# Mutations in a minibinder for a Chryseobacterium LuxR-type domain

The target is an HTH luxR-type domain-containing protein from Chryseobacterium, possibly represented here by a single domain. Its site combines helical surfaces with adjoining loops and faces a 63-residue, two-helix binder.

Target sequence: MKETEIKDSTIEDLLKTNNELMKQQITNNNLTEDNIAEILELAEVDSPLFIEKFQIYFPDFMPNLLNINSGLISSEIHICALMRLNFDTKKIASCTNSSVRAIESRKYRIRKKLDIPSDININNFILKI

Starting binder: MEEELEDAKEDFGFLIRKLGRFYEEYSNDPEVSPETLKRVKIWYVDQIFKAYVRIKKLEKALQ

Structure prediction before any mutation:
């Protein structure tokens, strides 16, 4: 399977979501197709640079997330950032060298900490942050 | 509470591994600016300290 080709649909989804947010707030000027491809590659290799680059390209995400619950731990924030990139549970598990069950368990705890209603998909909730 | 302590310990380990990989992979990489290296280092060190404090608070609460 070609990793770069799979990422094209994810890039399109992220651009669509960011365009919706741009209608409501100022976005940074660094969010381009190349910058998105870079951040996705950093996520894929579980790079220690991921979180720094993510904060540059999504500067409001961390503050908004912590305003909801300042008690989120670093690994939970990391999983939230991957969900913001529109990664599903299987992709998150692969990128973090974790089991799918471990990621599902952590997503459940994140849902509780963020007070996300049971009828709302957590990934869709995170995409709007 | 015991579950929260185990989560905090796992988070501490996660951060230590990330900082270790950071030094192994990027501390001598000419394509990564000194400013980026400094910010990443500061972020992980700060998160590690916070995780350590959280562990100690939870351990005290469980005594």
């Amino acid at each position: 399977m070609k990793e770069t080709e799979i990422k094209d649909s994810t890039i399109e989804d992220l651009l669509k979501t960011n365009n919706e947010l741009m209608k409501q707030q100022i976005t940074n000027n660094n969010l381009t197709e190349d910058n998105i491809a870079e951040i996705l590659e950093l996520a894929e290799v579980d790079s220690p640079l991921f979180i720094e680059k993510f904060q540059i390209y999504f500067p409001d995400f961390m503050p908004n997330l912590l305003n909801i619950n300042s008690g989120l731990i670093s690994s939970e924030i990391h999983i939230c950032a991957l969900m913001r990139l529109n990664f599903d549970t299987k992709k998150i598990a692969s990128c973090t060298n974790s089991s799918v069950r471990a990621i599902e368990s952590r997503k459940y705890r994140i849902r509780k900490k963020l007070d996300i209603p049971s009828d709302i998909n957590i990934n869709n909730f995170i995409l709007k942050i | 509470m015991e579950e929260e302590l185990e989560d905090a310990k796992e988070d501490f380990g996660f951060l230590i591994r990330k900082l270790g990989r950071f030094y192994e992979e990027y501390s001598n990489d000419p394509e990564v600016s000194p400013e980026t290296l400094k910010r990443v280092k500061i972020w992980y060190v700060d998160q590690i300290f916070k995780a350590y404090v959280r562990i100690k608070k939870l351990e005290k609460a469980l005594q």

On the target, Pro48, Leu49 and Ile51 form a nonpolar patch bordered by acidic Asp46 and Glu52. The site continues across Ile73, Ser74, Ser75 and His78 to basic Arg106 and Arg109.

Every structure and binding outcome here is computed, with no experimental measurement. Each step mutates the parent sequence, meaning the best design so far, and is compared with it.

## 1. Binder positions 36 and 54

With serine in place of Thr36 and histidine in place of Arg54, predicted binding goes up. Thr36 only grazes target Glu52, whereas Ser36 hydrogen-bonds to it. Residue 54 stays marginal to target Ile73, while binder Asp7 and Lys18 gain packing on target Arg109 and Pro48, respectively. The hydrogen bond may contribute, but neither mutation is isolated. Both are kept.

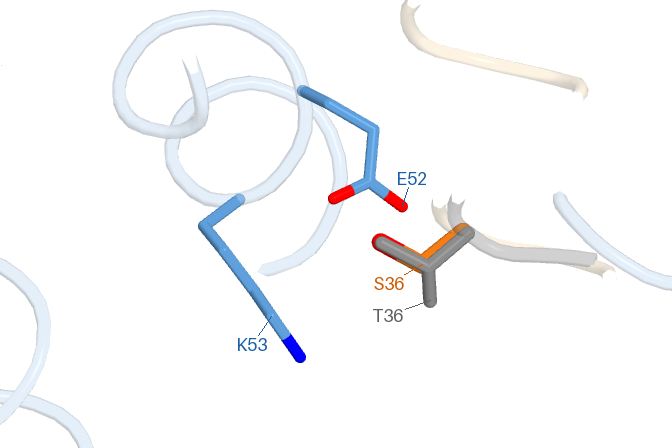
Serine in place of Thr36 near target Glu52 and Lys53, old binder overlaid on the new pose, with the old side chain gray, the new orange and target residues blue. Only one of the repeated predictions is pictured each time, with dashes for its possible hydrogen bonds; only those that persist from model to model count as bonds in the text.

## 2. Binder position 3

Assuming the binder acquires tryptophan in place of Glu3, the complex is expected to be more stable. A salt bridge to target Arg109 gives way to packing against it, although binder Asp7 loses its own packing there. Aromatic rings pair well with arginine, which may outweigh an exposed ion pair. Trp3 is kept.

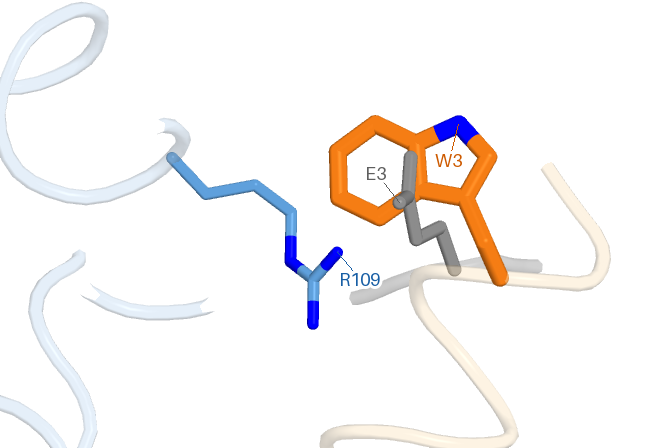
Tryptophan in place of Glu3, with target Arg109.

## 3. Binder positions 18 and 21

Carrying glutamate in place of Lys18 and lysine in place of Arg21, the modelled complex appears far less stable. Both original residues form salt bridges and backbone hydrogen bonds with target Asp46 and rest on Pro48. The variant cannot be placed reliably, plausibly because Glu18 repels Asp46. The parent stands.

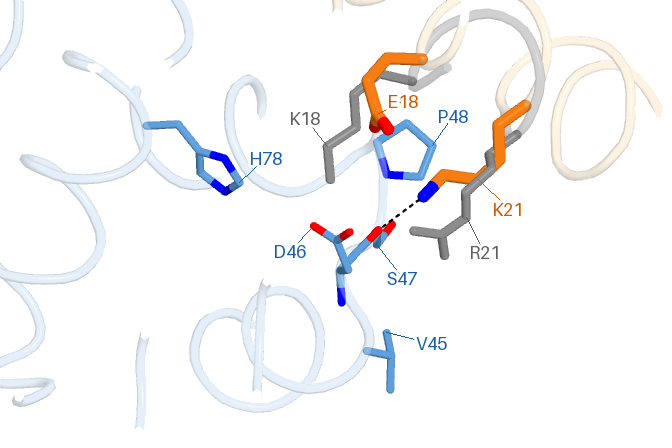
Glutamate in place of Lys18 and lysine in place of Arg21, with target Val45, Asp46 and Pro48.

## 4. Binder positions 10 and 44

The call for lysine in place of Glu10 and arginine in place of Tyr44 is a large drop in predicted binding. Glu10 just brushes target Arg106, while Tyr44 packs on target Pro48 and hydrogen-bonds to its backbone. No dependable pose emerges. Losing the ring or bringing positive charge near Arg106 could be responsible, and both mutations are dropped.

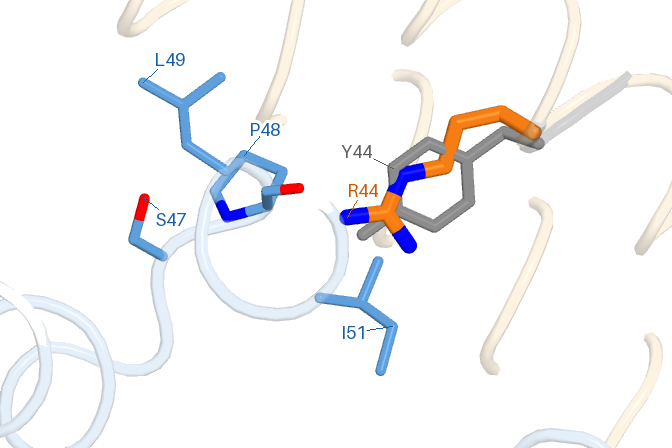
Arginine in place of Tyr44, overlaid on the parent pose, with target Pro48, Leu49 and Ile51.

## 5. Binder positions 21, 25 and 26

Given asparagine in place of Arg21, leucine in place of Glu25 and glutamate in place of Tyr26, the complex is predicted to be less stable. Asn21 still touches target Pro48 but loses the bonds to Val45 and Asp46. Glu26 gives up tyrosine's hydrogen bond to target Ser47 and its cover of Pro48 and Leu49. Leu25, replacing a peripheral glutamate, reaches Leu49 but apparently cannot compensate. None is kept.

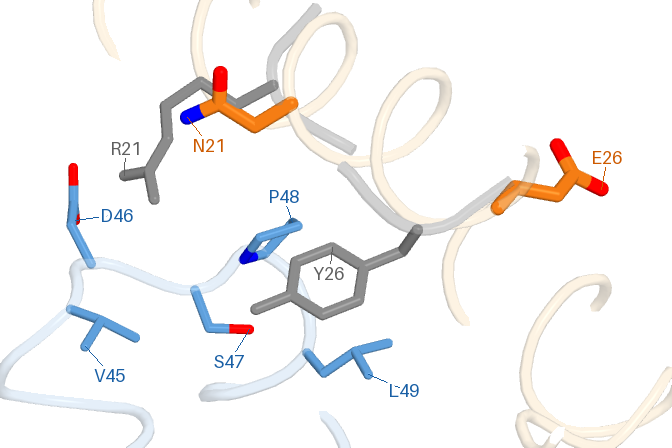
Asparagine in place of Arg21 and glutamate in place of Tyr26, with target Asp46, Ser47, Pro48 and Leu49.

## 6. Binder positions 18 and 40

With phenylalanine in place of Lys18 and tryptophan in place of Val40, the modelled complex appears much less stable, and its arrangement is uncertain. Phenylalanine cannot reproduce lysine's bonds to target Asp46, and tryptophan may crowd the space where valine meets target Leu49 and Glu52. Either could explain the loss, and the parent stands.

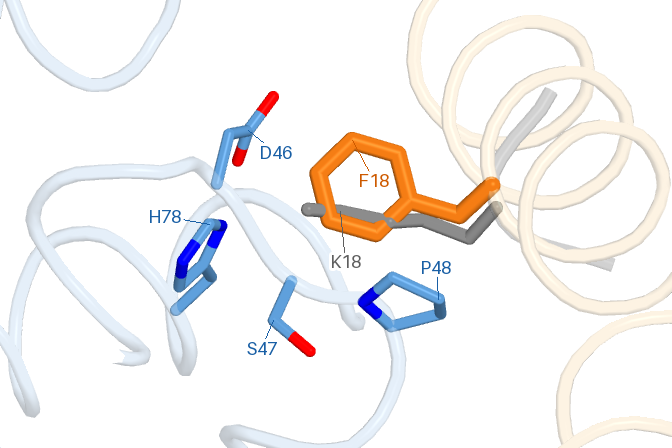
Phenylalanine in place of Lys18, overlaid on the parent pose, with target Asp46 and Pro48.

## 7. Binder positions 22 and 40

For leucine in place of Phe22 and alanine in place of Val40, the prediction is stronger binding. Leu22 preserves the packing on target Pro48 and Leu49. Ala40 retains target Glu52 but leaves Leu49, and binder Arg21 loses its hydrogen bond to the Val45 backbone. The contacts do not explain the gain, though smaller side chains may fit more easily. Both are carried forward.

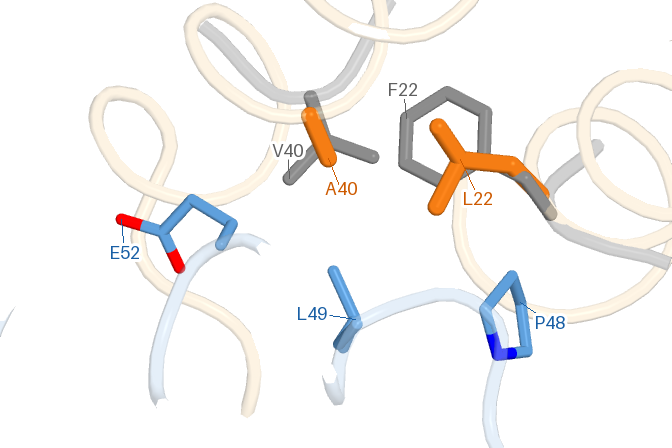
Leucine in place of Phe22 and alanine in place of Val40, with target Pro48, Leu49 and Glu52.

## 8. Binder positions 3, 14 and 27

If the binder takes glutamine in place of Trp3, tryptophan in place of Phe14 and alanine in place of Ser27, the complex is expected to be more stable. Gln3 still lies against target Arg109, and loop residue 27 has no lasting target contact in either form. Trp14 meets target Ser74, Ser75 and His78, as phenylalanine does. Its larger ring may cover them better, but credit cannot be apportioned. All three are kept.

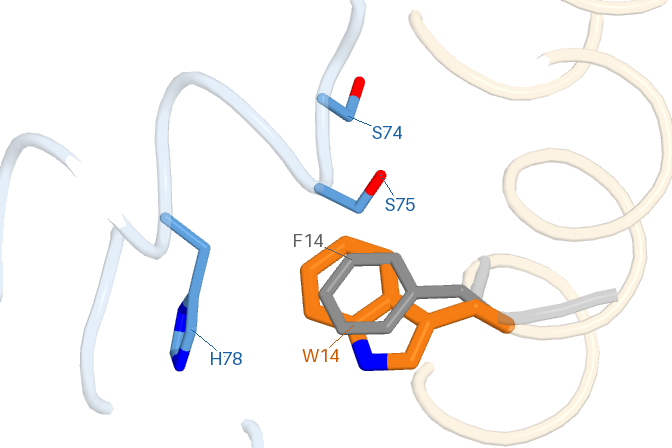
Tryptophan in place of Phe14, with target Ser74, Ser75 and His78.

## 9. Binder positions 3, 7 and 8

Carrying glutamate in place of Gln3, glutamine in place of Asp7 and asparagine in place of Ala8, the modelled complex appears far less stable. In the parent, Gln3 packs on target Arg109, Asp7 forms a salt bridge with it, and Ala8 skims target Ile73. Gln7 cannot form that bridge, but without a trustworthy pose the cause is unresolved. The mutations are discarded.

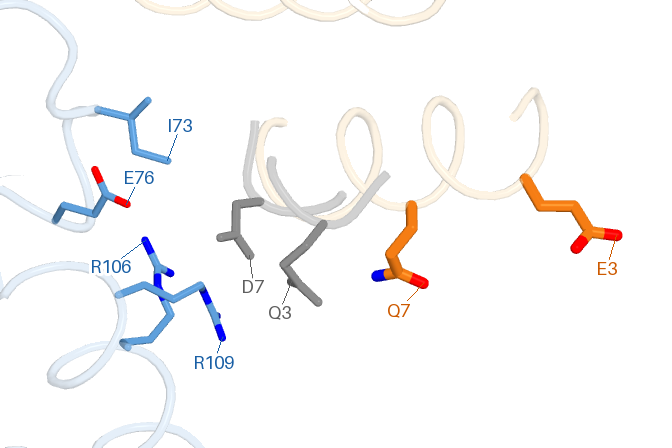
Glutamine in place of Asp7 and glutamate in place of Gln3, overlaid on the parent pose, with target Glu76, Arg106 and Arg109.

## 10. Binder positions 3 and 54

With glutamate in place of Gln3 and arginine in place of His54, predicted binding goes down. Glu3 adds a salt bridge to its packing on target Arg109, and Arg54 settles against target Ile73, which histidine hardly reaches. Binder Asp7 also ceases to lie near like-charged target Glu76. These favorable-looking changes leave the decline unexplained. Neither mutation is kept.

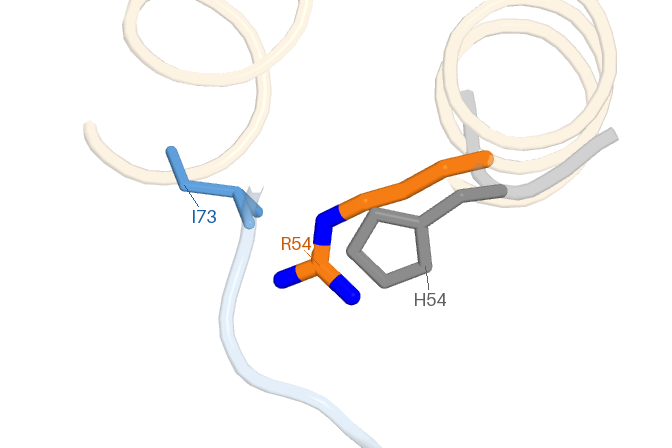
Arginine in place of His54, with target Ile73.

## 11. Binder position 8

Assuming glycine in place of Ala8, the complex is predicted to be much less stable, with no reliable pose. Alanine makes only glancing contact with target Ile73, so lost packing seems insufficient as a cause. Glycine's flexibility may instead loosen the first helix. Ala8 stays.

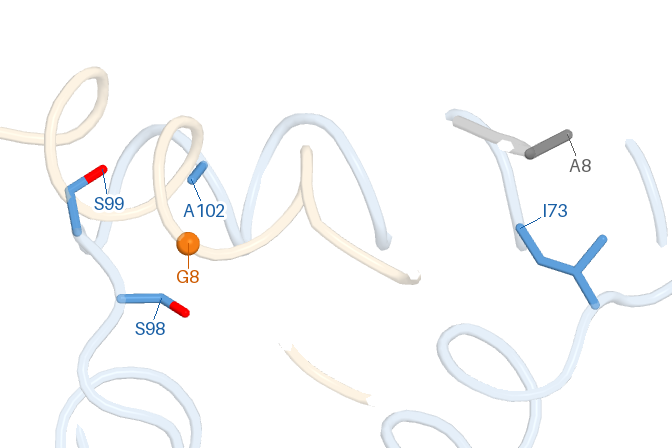
Glycine in place of Ala8, overlaid on the parent pose, with target Ile73, Ser98, Ser99 and Ala102.

## 12. Binder positions 7 and 54

Bearing glutamine in place of Asp7 and arginine in place of His54, the modelled complex appears far less stable. Gln7 avoids the like-charge pairing with target Glu76 but merely packs on Arg109, while Arg54 gains packing on target Ile73. The missing salt bridge to Arg109 is a likely contributor. The parent stands.

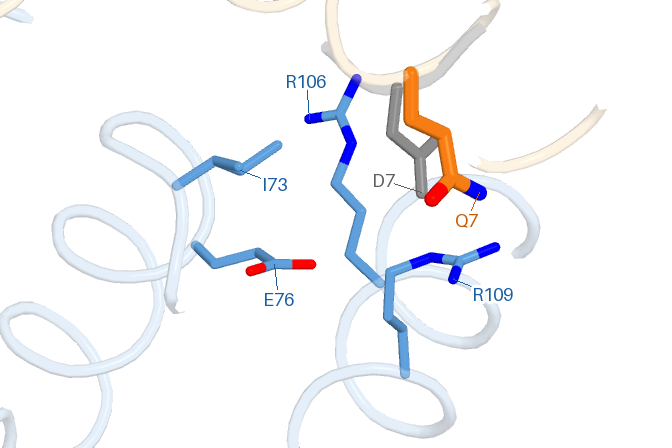
Glutamine in place of Asp7, with target Glu76, Arg106 and Arg109.

## 13. Binder position 8

The call for asparagine in place of Ala8 is sharply lower predicted binding, and the binder cannot be positioned with confidence. Asparagine favors helices less than alanine does, but alanine's faint contact with target Ile73 offers no clear explanation. Asn8 is not kept.

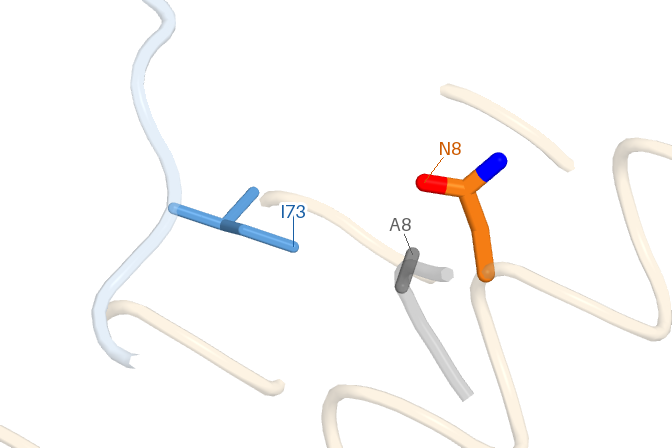
Asparagine in place of Ala8, overlaid on the parent pose, with target Ile73.

## 14. Binder position 54

With arginine in place of His54 alone, the complex is expected to be about as stable as before. Fuller packing on target Ile73 brings no evident benefit, and His54 stays. By inference, the declines in steps 10 and 12 owe more to Glu3 and Gln7, respectively.

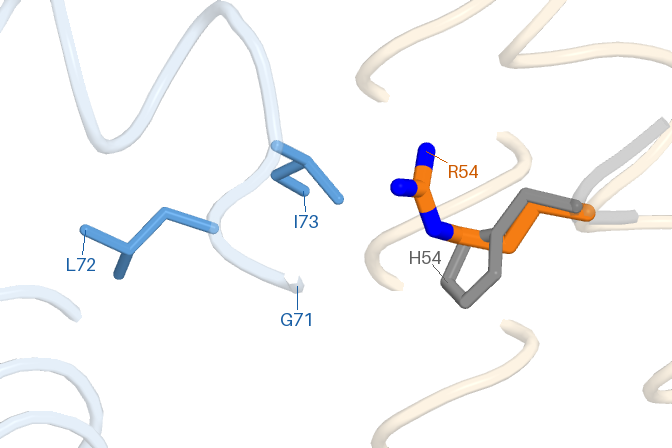
Arginine in place of His54, with target Gly71, Leu72 and Ile73.

## 15. Binder positions 3 and 7

Carrying glutamate in place of Gln3 and glutamine in place of Asp7, the modelled complex appears less stable. Residue 3 loses steady contact with the target, and residue 7 exchanges its salt bridge to target Arg109 for packing. Moving the negative charge one helical turn therefore fails to preserve the ion pair. Both mutations are dropped.

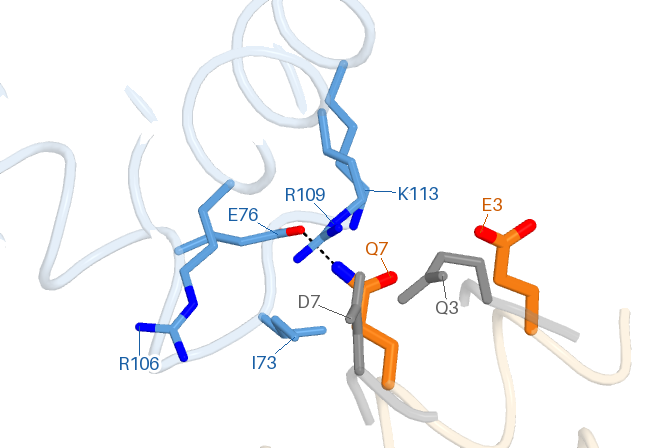
Glutamine in place of Asp7 and glutamate in place of Gln3, with target Glu76, Arg109 and Lys113.

## 16. Binder position 21

For lysine in place of Arg21, predicted binding is essentially flat. Lys21 loses the salt bridge to target Asp46 but hydrogen-bonds to the Val45 and Asp46 backbone and still packs on Pro48. Binder Ser36 gains a hydrogen bond to target Lys53, while binder Tyr26 loses its bond to Ser47 and Ala40 its packing on Glu52. This tolerance implicates Glu18 in step 3. Arg21 stays.

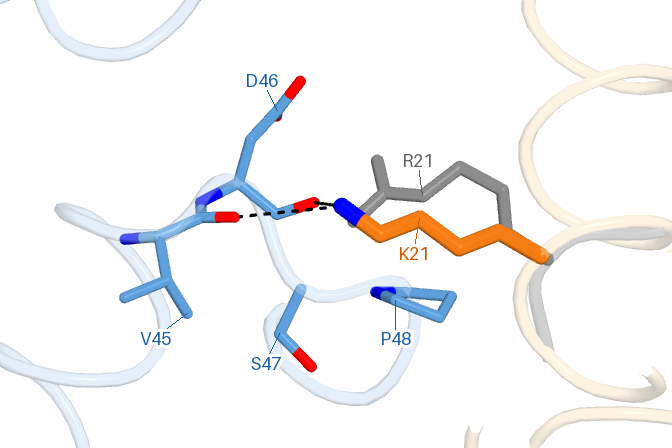
Lysine in place of Arg21, with target Val45, Asp46 and Pro48.

## 17. Binder positions 8, 25 and 60

Assuming the binder acquires asparagine in place of Ala8, leucine in place of Glu25 and alanine in place of Lys60, the complex is predicted to be roughly as stable as before. Asn8 remains marginal to target Ile73, Leu25 makes fuller contact with target Pro48, and residue 60 stays clear of the interface. Binder Gln47 gains packing on target Ser74, while binder Arg21 loses its bonds to Asp46. The penalty of step 13 is absent, so Asn8's effect seems to depend on context. None is kept.

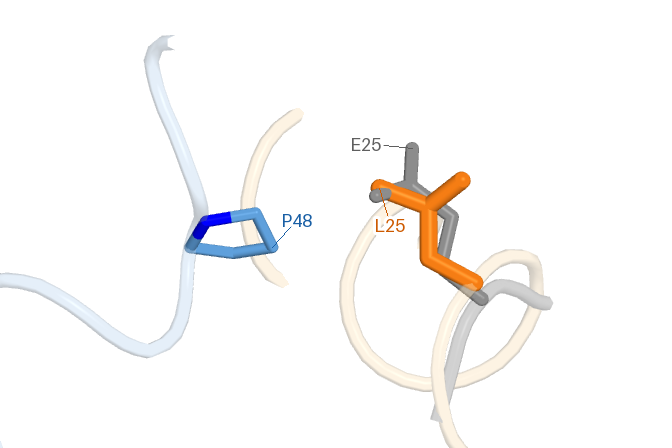
Leucine in place of Glu25, with target Pro48.

## 18. Binder positions 21 and 28

With lysine in place of Arg21 and alanine in place of Asn28, the modelled complex appears about as stable as the parent's. Lys21 retains target Pro48 and the Asp46 backbone, without the salt bridge. Binder Ser36 again gains its bond to target Lys53 as Tyr26 loses its bond to Ser47. Loop residue 28 has no persistent target contact before or after. The parent stands.

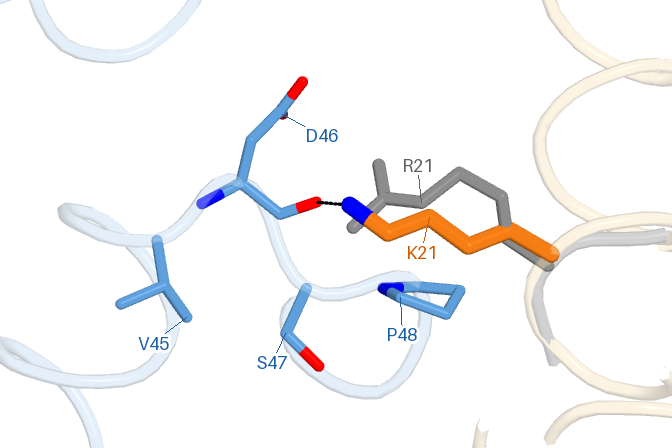
Lysine in place of Arg21, with target Asp46, Ser47 and Pro48.

## 19. Binder position 7

With glutamine in place of Asp7 alone, predicted binding is down. Gln7 packs on and hydrogen-bonds to target Arg109, but the salt bridge disappears, as does binder Gln3's packing there. The ion pair thus seems worth more than relief from repulsion by target Glu76. Asp7 stays.

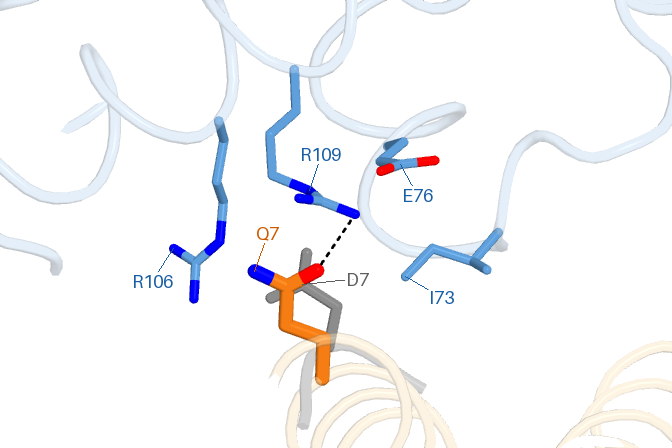
Glutamine in place of Asp7, with target Glu76, Arg106 and Arg109.

## What the predictions favor

The best design comes from step 8. It has a confidently modelled interface and is predicted to bind far better than the start, from which it differs by Gln3, Trp14, Leu22, Ala27, Ser36, Ala40 and His54.

Final binder: MEQELEDAKEDFGWLIRKLGRLYEEYANDPEVSPESLKRAKIWYVDQIFKAYVHIKKLEKALQ

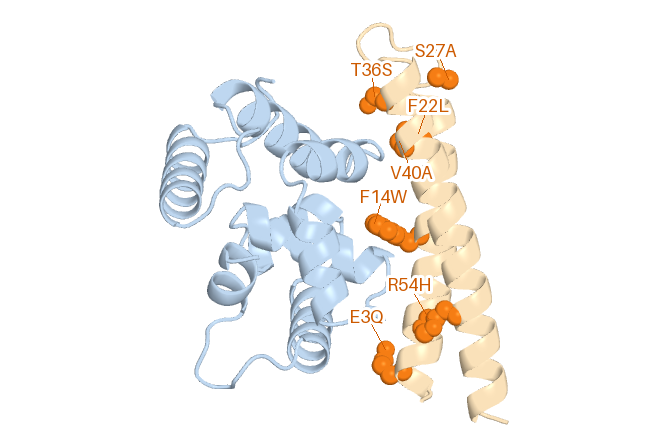
The final complex, with the target pale blue, the binder pale orange and side chains differing from the start as orange spheres.

The predictions favor complementary charges at two points: binder Asp7 against target Arg109, and binder Lys18 against target Asp46, although Lys18 is only mutated in combination. Binder position 21 accepts arginine or lysine, and position 3 does better with an uncharged side chain that packs on Arg109.

Between these points, binder Trp14 covers target Ser74, Ser75 and His78. Binder Asp11 hydrogen-bonds to both serines, and Leu15 and Gln47 also meet Ser74. The target's nonpolar patch takes aliphatic and aromatic groups: binder Leu22, Tyr26 and Tyr44 around Pro48, Val32 on Leu49 and Trp43 on Ile51. Target Glu52 pairs with binder Arg39, beside a small Ala40. Of these binder residues, Asp11, Leu15, Val32, Arg39, Trp43 and Gln47 are never varied, so their roles rest on modelled contacts alone.

The predictions argue against neutralizing Asp7, returning glutamate to position 3, or putting glycine, and in some contexts asparagine, at position 8. Evidence from combined mutations also discourages removing the positive charge at 18, replacing Tyr26 or Tyr44 with charged residues, and adding bulk at 40.